Designing a minibinder against a bacterial pyridoxamine 5'-phosphate oxidase family protein

The target was a pyridoxamine 5'-phosphate oxidase family protein from bacteria.

Target sequence: MLRRVRPLSIAIFAVMGMLGVANSDVTPRDAGALANATYLYIATVRKDGDQSKAAPVWFIAGDKQVFIDTNSDSWKAKRIRRGSPVLVWIGSQTGPAFIGQAEIVQDTAQQDMMIKEIPNKYFLAKIGFFGPTRAKFDSGKIVTIRITPARDLPDGFQSQPGTPAPSLEPGTARPLQ

Starting binder sequence: SKDDKKEKKLTANDELDLDDLKQYLSVLLQDMADIYFAILKEGSEELKKEFIEKFKEFIKVSKQAIKQAEEDAAA

Co-folded model of the target and the binder:
């Protein structure tokens, strides 16, 4: 019998999500899923408005936002610099989905948080593979992206590359720079 | 080369970039590591050995796939 071995992530997320604050950026539906998930699947919006193909990423969940790292020259990073929102599936491409605003974070304190926390979550990073390092940030090879959930998508929302992406809700849509 | 112009338009077959492939590799390897830890808790020594050999082979094949994708993107 296989068991999940991420009790710390579950405890932190459950405590914050159960308080049900009115302005939480992470909704109650998504709070439980994020606490249990190892990965996100993320799509961006192409210049023509269509969804990109979703791909998995490692992530760290905070109580209001989620954080990922990606290569600076990736299409994810390029599209986010142009103001693309992100589509996020939690855990699997059939998991709970939301659309969010994304921004590249250049602050060294946030980078240090990723360097510390990713190895705590992902064994491969602890042994030196795929994790963020100070050298990768300083050389500009990777960036941290902060994703702020804007709106939950309906249950069963599927990745459909090459079809129009859903929009952010009115009053929350803003180009990211 | 024609890869210089593809940033403006991607098809579904061409939408994965090198970062996406690396992230897929990281996920597959991390999942295999999680299975490995579960096997160590509940499995036999023979099962542990079989997993380690498949894990090594998977890493080798996955690195070759990333190298191929880098060559294709470099044009």
């Amino acid at each position: 019998m296989l068991r999940r071995v991420r009790p710390l992530s579950i405890a932190i997320f459950a405590v914050m999500g159960m308080l049900g604050v009115a302005n939480s950026d992470v909704t109650p539906r998504d709070a439980g899923a994020l606490a249990n998930a190892t990965y996100l699947y993320i799509a961006t919006v192409r210049k023509d408005g269509d969804q990109s193909k979703a791909a998995p990423v490692w992530f760290i969940a905070g109580d209001k936002q989620v954080f990922i790292d990606t290569n600076s020259d990736s299409w994810k990073a390029k599209r986010i610099r142009r103001g693309s929102p992100v589509l996020v599936w939690i855990g699997s491409q059939t998991g709970p989905a939301f659309i969010g605003q994304a921004e590249i974070v250049q602050d060294t304190a946030q980078q240090d948080m990723m360097i510390k926390e990713i190895p705590n979550k992902y064994f491969l990073a602890k042994i030196g593979f795929f994790g963020p390092t100070r050298a990768k940030f300083d050389s500009g090879k990777i960036v941290t992206i902060r994703i702020t959930p804007a709106r939950d998508l309906p249950d069963g929302f599927q990745s459909q590359p090459g079809t129009p992406a859903p929009s952010l809700e009115p009053g929350t849509a803003r180009p990211l720079q | 080369s024609k890869d210089d112009k593809k940033e403006k338009k991607l098809t579904a077959n061409d939408e994965l970039d090198l970062d996406d492939l690396k992230q897929y590799l990281s996920v597959l390897l991390q999942d295999m590591a999680d299975i490995y830890f579960a096997i160590l808790k509940e499995g036999s020594e023979e099962l542990k050995k079989e997993f380690i050999e498949k894990f090594k082979e998977f890493i080798k094949v996955s690195k070759q796939a990333i190298k191929q994708a880098e060559e294709d993107a470099a044009a």

Every structure and effect reported here came from computational prediction, not measurement.

The first variant changed binder aspartate 14 to asparagine, glutamine 23 to lysine and serine 26 to methionine. Asp14, in a loop, had no stable target partner. In helix 2, Gln23 touched target Val57 and hydrogen bonded to the Asp69 backbone, while Ser26 hydrogen bonded to target Trp58 and lay against it and Phe130. Put simply, the mutations were predicted to make the binder stick more tightly, and this variant became the current lead. Met26 rested on the same aromatic pair, Lys23 only grazed the target, and Asn14 remained free. In helix 1, binder Asp4 and Glu7 gained salt bridges to target Lys47 and Arg79, respectively. No single mutation could be credited.

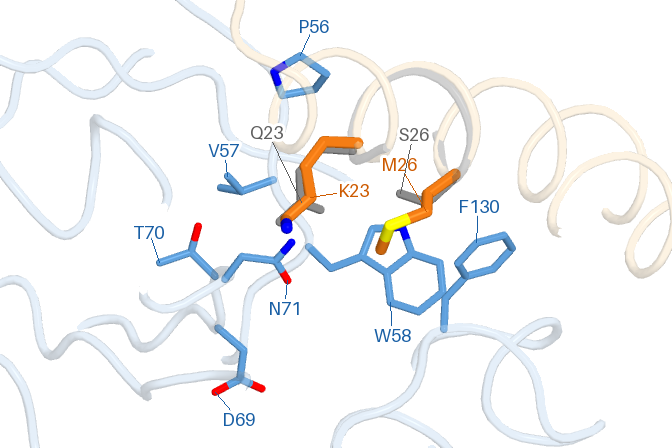
Glutamine 23 to lysine and serine 26 to methionine near target Val57, Trp58, Asp69 and Phe130, with old side chains gray, new ones orange and target residues blue. The close-ups each come from a single predicted structure, whose polar contacts are dashed; the discussion ignores those that don't recur across predictions.

Next, binder lysine 56 was changed to tyrosine. Lys56, in helix 3, had leaned on target Ile127 and Phe129. The modelled interface after this mutation was plausibly far more stable, and the variant became the current lead. Tyr56 itself made no lasting contact, but binder Leu16 reached target Ala55, and binder Lys23 and Val27 reached target Val57, while some other contacts lapsed. The binder may have settled differently, though the contacts did not clearly explain so large a gain.

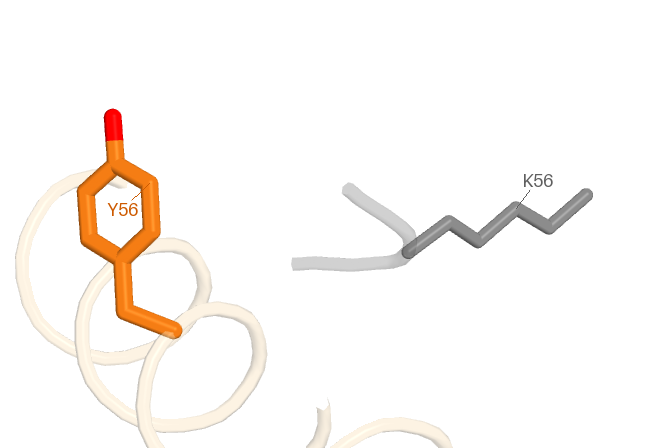
Lysine 56 to tyrosine, with the old binder laid onto the new pose and no target residue near enough to draw.

Binder alanine 33, in helix 2, was then changed to valine. The alanine had only brushed target Phe123. This variant's predicted engagement with the target likely remained steady, and the current lead was kept. Val33 nestled against target Phe123 and Leu124, so added hydrophobic contact here apparently counted for little on its own.

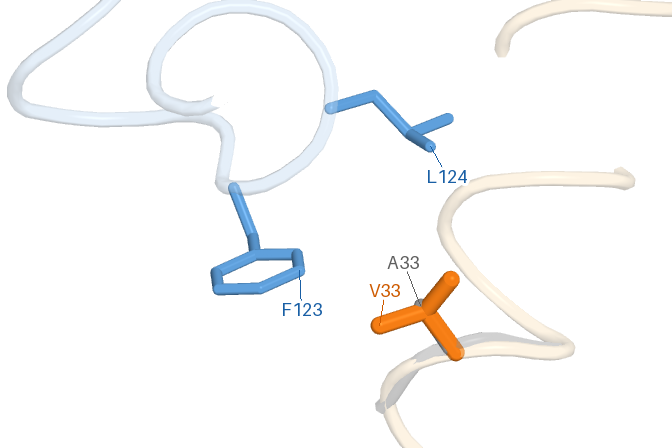
Alanine 33 to valine beside target Phe123 and Leu124.

In helix 1, binder threonine 11, which lay against target Arg46, was changed to arginine. Basically, this pushed predicted binding sharply downward, and the mutation was dropped. Arg11 still touched Arg46 and even formed a salt bridge with target Asp48, but the contacts with target Ala55 and Val57 that had arrived with Tyr56 disappeared. A long, positive side chain beside a target arginine may have disturbed the binder's seating more than the salt bridge could repay.

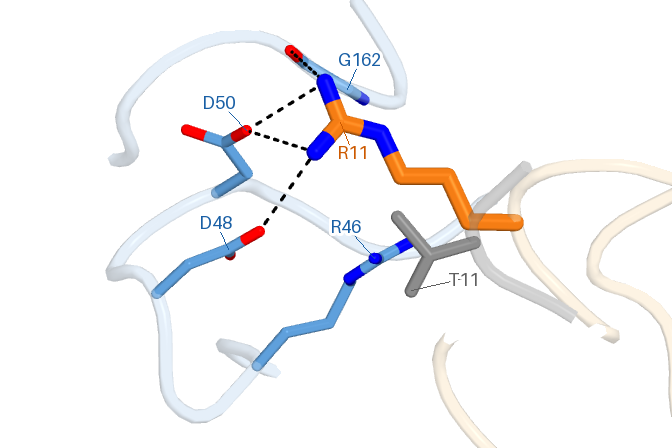
Threonine 11 to arginine among target Arg46, Asp48, Asp50 and Gly162.

Another variant returned binder methionine 26 to serine. Met26 had rested on target Trp58 and Phe130. In the prediction, the binder stuck about as tightly as before, so the current lead kept its methionine. Ser26 touched both rings too, which suggested that the larger side chain was unnecessary in this background.

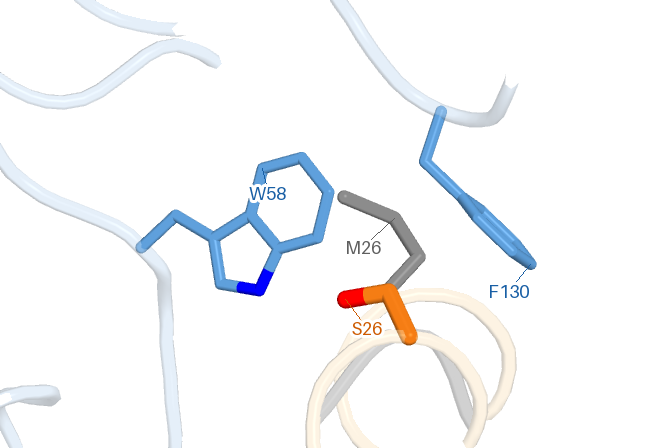
Methionine 26 to serine beside target Trp58 and Phe130.

Three binder mutations then came together: aspartate 4 to glutamate, lysine 22 to leucine and phenylalanine 37 to tyrosine. Asp4 had formed a salt bridge with target Lys47, while in helix 2 Lys22 skimmed target Asn71 and Phe37 lay against target Phe123. The computed interface was plausibly less stable afterward, and the current lead stood. Glu4 scarcely reached Lys47, and neither Leu22 nor Tyr37 held a contact. Losing the salt bridge or the aromatic packing could have been responsible, but the effects could not be separated.

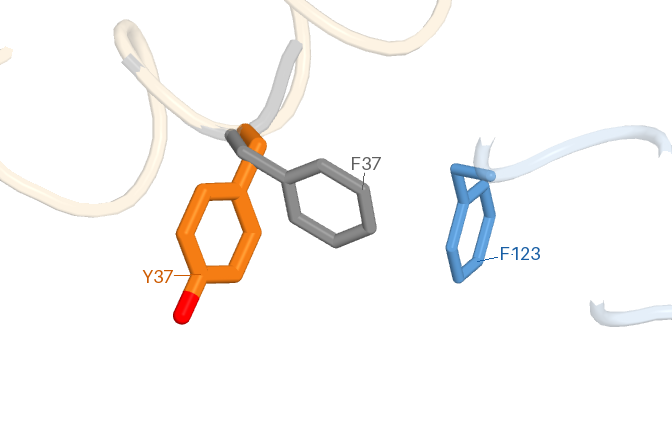
Phenylalanine 37 to tyrosine near target Phe123.

The next variant changed binder aspartate 4 to lysine, aspartate 19 to proline and aspartate 31 to serine. Asp4 had paired with target Lys47. In helix 2, Asp19 hydrogen bonded to target Thr70 and the Asn71 backbone and formed a salt bridge with Lys76, while Asp31 hydrogen bonded to target Tyr39. Predicted engagement likely faded greatly, and the variant was set aside. It could not be placed reliably on the target, so its contacts were unknown. Each mutation was chemically suspect: lysine brought a like charge toward Lys47, proline could not reproduce the aspartate's polar network, and serine offered Tyr39 a shorter, uncharged partner.

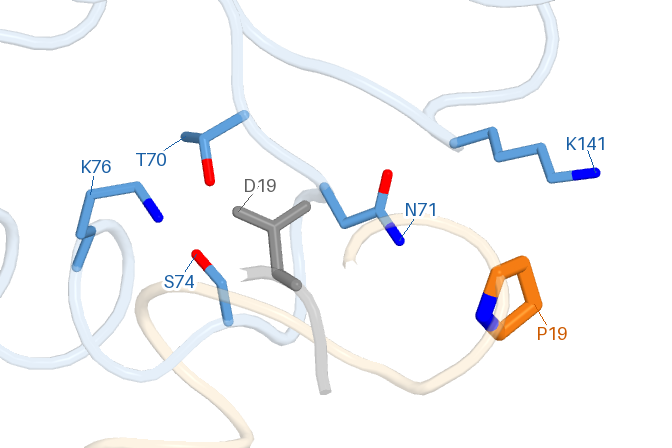
Aspartate 19 to proline, with the variant laid onto the earlier design's pose near target Thr70, Asn71, Ser74 and Lys76.

Binder lysine 6 to glutamate and threonine 11 to alanine, both in helix 1, were then combined with alanine 33 to valine. Lys6 had grazed target Trp75, Thr11 had touched target Arg46, and Ala33 had brushed target Phe123. Together they pushed predicted binding upward, and all three entered the current lead. Glu6 lay against Trp75 and hydrogen bonded to it, Ala11 kept the Arg46 contact, and Val33 met target Phe123 and Leu124. Since Val33 alone had made little difference, the gain probably involved helix 1. Glutamate plausibly suited this positively charged part of the target better than lysine, though it was never tested alone.

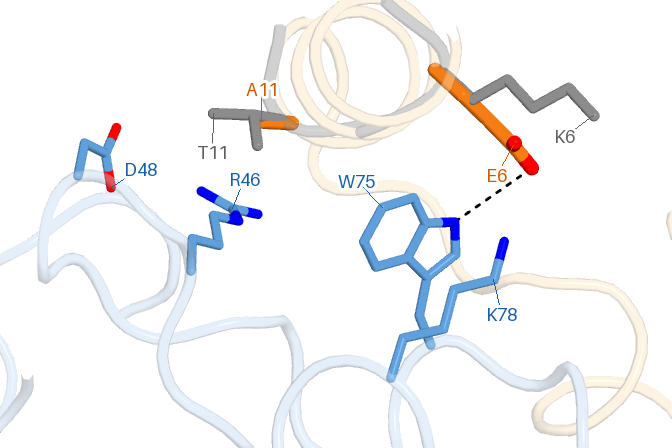
Lysine 6 to glutamate and threonine 11 to alanine near target Arg46, Asp48, Trp75 and Lys78.

In the binder's loop, asparagine 14 was changed to leucine. By now Asn14 hydrogen bonded to target Arg46 and touched Pro161. Put simply, leucine was expected to make the binder stick far less tightly, and it was not kept. Leu14 retained the Pro161 contact but lost the hydrogen bond, and binder Val27 parted from target Val57. As the two side chains are similar in size, the polar amide was probably what mattered.

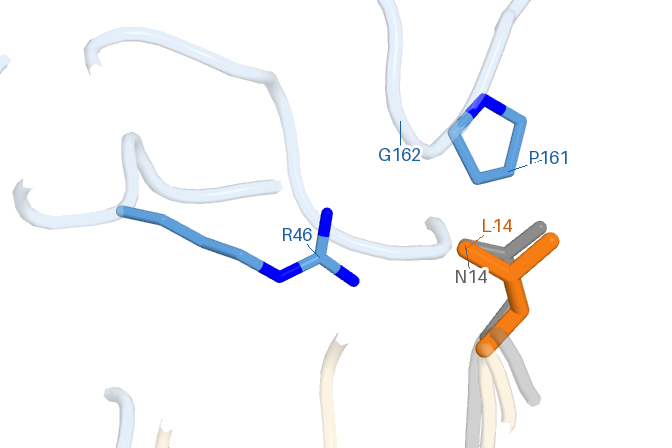
Asparagine 14 to leucine beside target Arg46, Pro161 and Gly162.

Binder valine 27, in helix 2, was next changed to tryptophan. Val27 sat against target Tyr39, Pro56 and Val57, and its backbone hydrogen bonded to Tyr39. The modelled interface was plausibly much less stable, so valine stayed. Trp27 touched Tyr39 and Pro56 and added a hydrogen bond to target Tyr41, but binder Asp31 lost part of its hold on Tyr39, and binder Gln30 left target Tyr122. The bulky ring probably crowded a site suited to a compact residue.

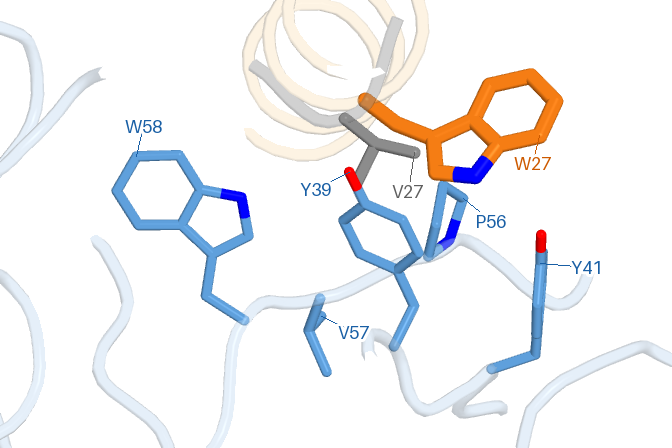
Valine 27 to tryptophan among target Tyr39, Tyr41, Pro56, Val57 and Trp58.

Another variant changed binder glutamate 7 to tryptophan, asparagine 14 to serine and valine 33 to methionine. Glu7 had formed salt bridges with target Arg79 and Arg82, hydrogen bonded to the Lys47 backbone, and touched Arg46 and Trp75. Asn14 had met target Arg46 and Pro161, and Val33 target Phe123 and Leu124. Computed engagement likely fell away steeply, leaving the current lead unchanged. Trp7 found no stable partner, Ser14 only skimmed target Lys53, and Met33 kept just Phe123. Binder Asp3 and Asp4 also lost their salt bridges to target Lys78 and Lys47. Removing Glu7 may have loosened helix 1, although the other mutations could have contributed.

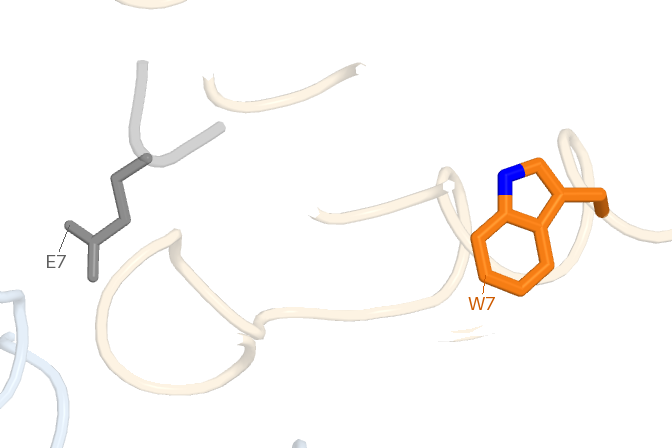
Glutamate 7 to tryptophan, with the old binder laid onto the new pose and no target residue within drawing range.

Binder lysine 23, which touched target Val57, was then changed to methionine. Basically, predicted binding moved neither up nor down, and lysine was retained. Met23 reached target Val57, Trp58 and Phe130, but binder Val27 and Leu29 lost their respective contacts with Val57 and Phe130. The new hydrophobic packing seemed to replace that of its neighbors rather than add to it.

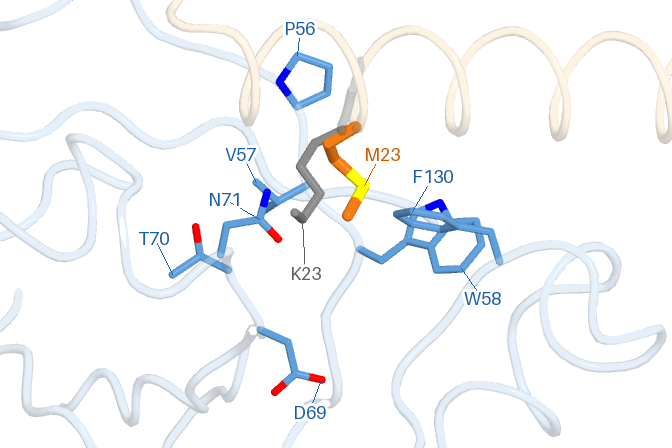
Lysine 23 to methionine near target Val57, Trp58, Asp69 and Phe130.

Next came binder valine 33 to phenylalanine. Val33 had rested on target Phe123 and Leu124. The binder was predicted to stick much as before, and the current lead kept valine. Phe33 touched the same pair, suggesting that this patch had room for a ring but did not reward it.

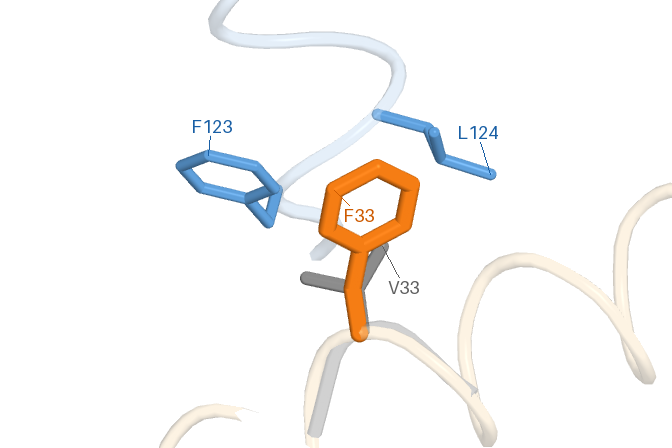
Valine 33 to phenylalanine beside target Phe123 and Leu124.

A further variant changed binder glutamate 6 to aspartate, glutamate 7 to tryptophan and aspartate 20 to glutamate. Glu6 had hydrogen bonded to target Trp75, and Glu7 had paired with target Arg79 and Arg82. Asp20, in helix 2, had touched target Ala55 and formed a salt bridge with Lys76. The predicted interface was plausibly far less stable, and the variant was discarded. The binder shifted, Asp6 and Trp7 held no contacts, and Glu20 kept Ala55 without the salt bridge. Binder Asp3 and Asp4 again lost their partners. Release of helix 1 was a likely cause, but blame could not be assigned to one mutation.

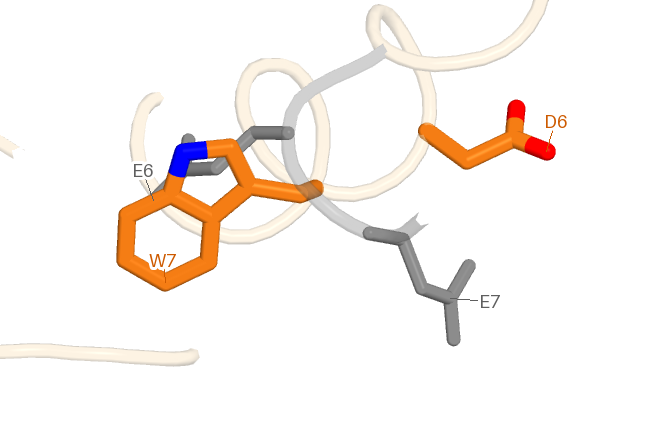
Glutamate 7 to tryptophan and glutamate 6 to aspartate, with the old binder laid onto the new pose and no target residue close enough to show.

In helix 2, binder aspartate 20 was then changed to glutamine, methionine 26 to tryptophan and aspartate 31 to phenylalanine. Asp20 had paired with target Lys76, Met26 had rested on target Trp58 and Phe130, and Asp31 had hydrogen bonded to target Tyr39. Predicted engagement likely weakened greatly, and the current lead stood. No dependable bound arrangement emerged, so the new contacts were unknown. The loss of two acidic side chains, crowding by two large rings, or both might have accounted for the result.

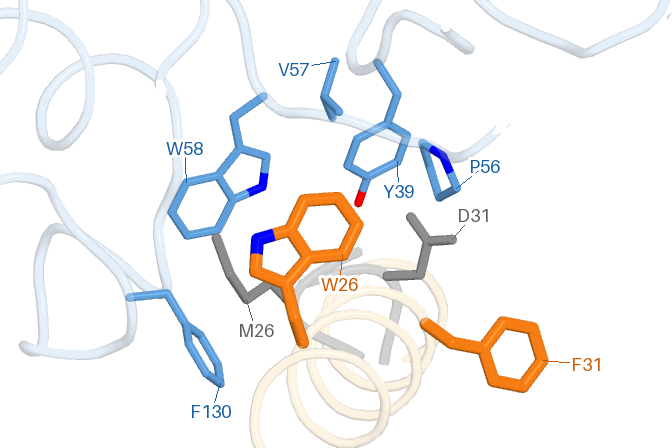
Methionine 26 to tryptophan and aspartate 31 to phenylalanine near target Tyr39, Pro56, Val57, Trp58 and Phe130.

Binder glutamate 7 was also changed to phenylalanine, on its own. Glu7 had contacted target Arg46, Lys47, Trp75, Arg79 and Arg82. Basically, this pushed modelled binding steeply downward, and glutamate stayed. Phe7 had no lasting contact, the binder moved, and its Asp3 and Asp4 lost their salt bridges. One mutation thus reproduced the losses seen in both Trp7 variants, supporting the inference that Glu7 anchored helix 1 among the target's positive charges.

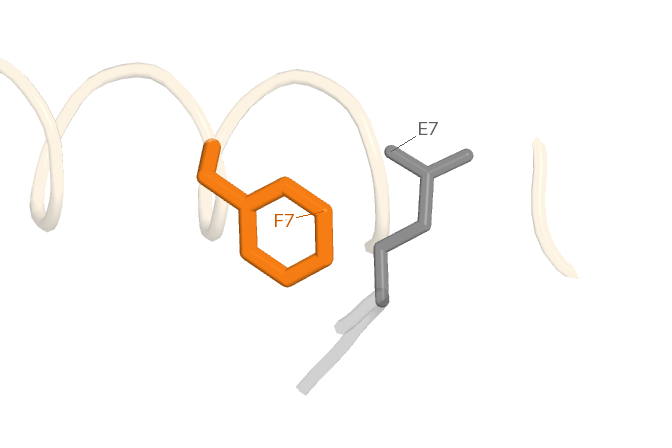
Glutamate 7 to phenylalanine, with the old binder laid onto the new pose and no target residue near enough to appear.

The best design overall was the eighth variant, which differed from the start by Glu6, Ala11, Asn14, Lys23, Met26, Val33 and Tyr56. It was predicted to bind far better than the starting binder, and its interface was modelled with confidence.

Final binder sequence: SKDDKEEKKLAANNELDLDDLKKYLMVLLQDMVDIYFAILKEGSEELKKEFIEKFYEFIKVSKQAIKQAEEDAAA

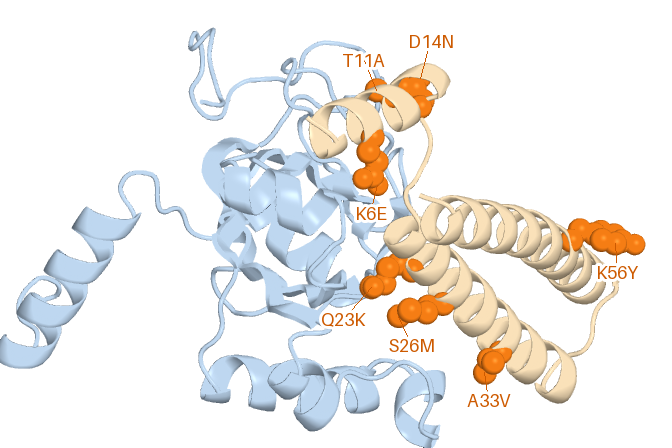
The whole final complex, with the target pale blue, the binder pale orange and the side chains that differ from the start as orange spheres.

Against this target, the predictions favored an acidic face on binder helix 1. The clearest case was Glu7, paired with target Arg79 and Arg82. Beside it, binder Asp3 and Asp4 met target Lys78 and Lys47, and Glu6 met target Trp75. They also favored a small residue at binder position 11 and a hydrogen-bonding asparagine at 14, both next to target Arg46. On helix 2, they favored a compact valine at 27, against target Tyr39, Pro56 and Val57. Binder Asp19 and Asp20 near target Lys76, Asp31 on target Tyr39 and Phe37 on target Phe123 also looked worth keeping, although each was only mutated alongside other residues. Binder position 23 accepted lysine or methionine, 26 serine or methionine, and 33 alanine, valine or phenylalanine. At binder position 56, tyrosine was strongly preferred to lysine despite having no lasting target contact. The mutations the predictions most clearly argued against were an aromatic ring at 7, arginine at 11, leucine at 14 and tryptophan at 27.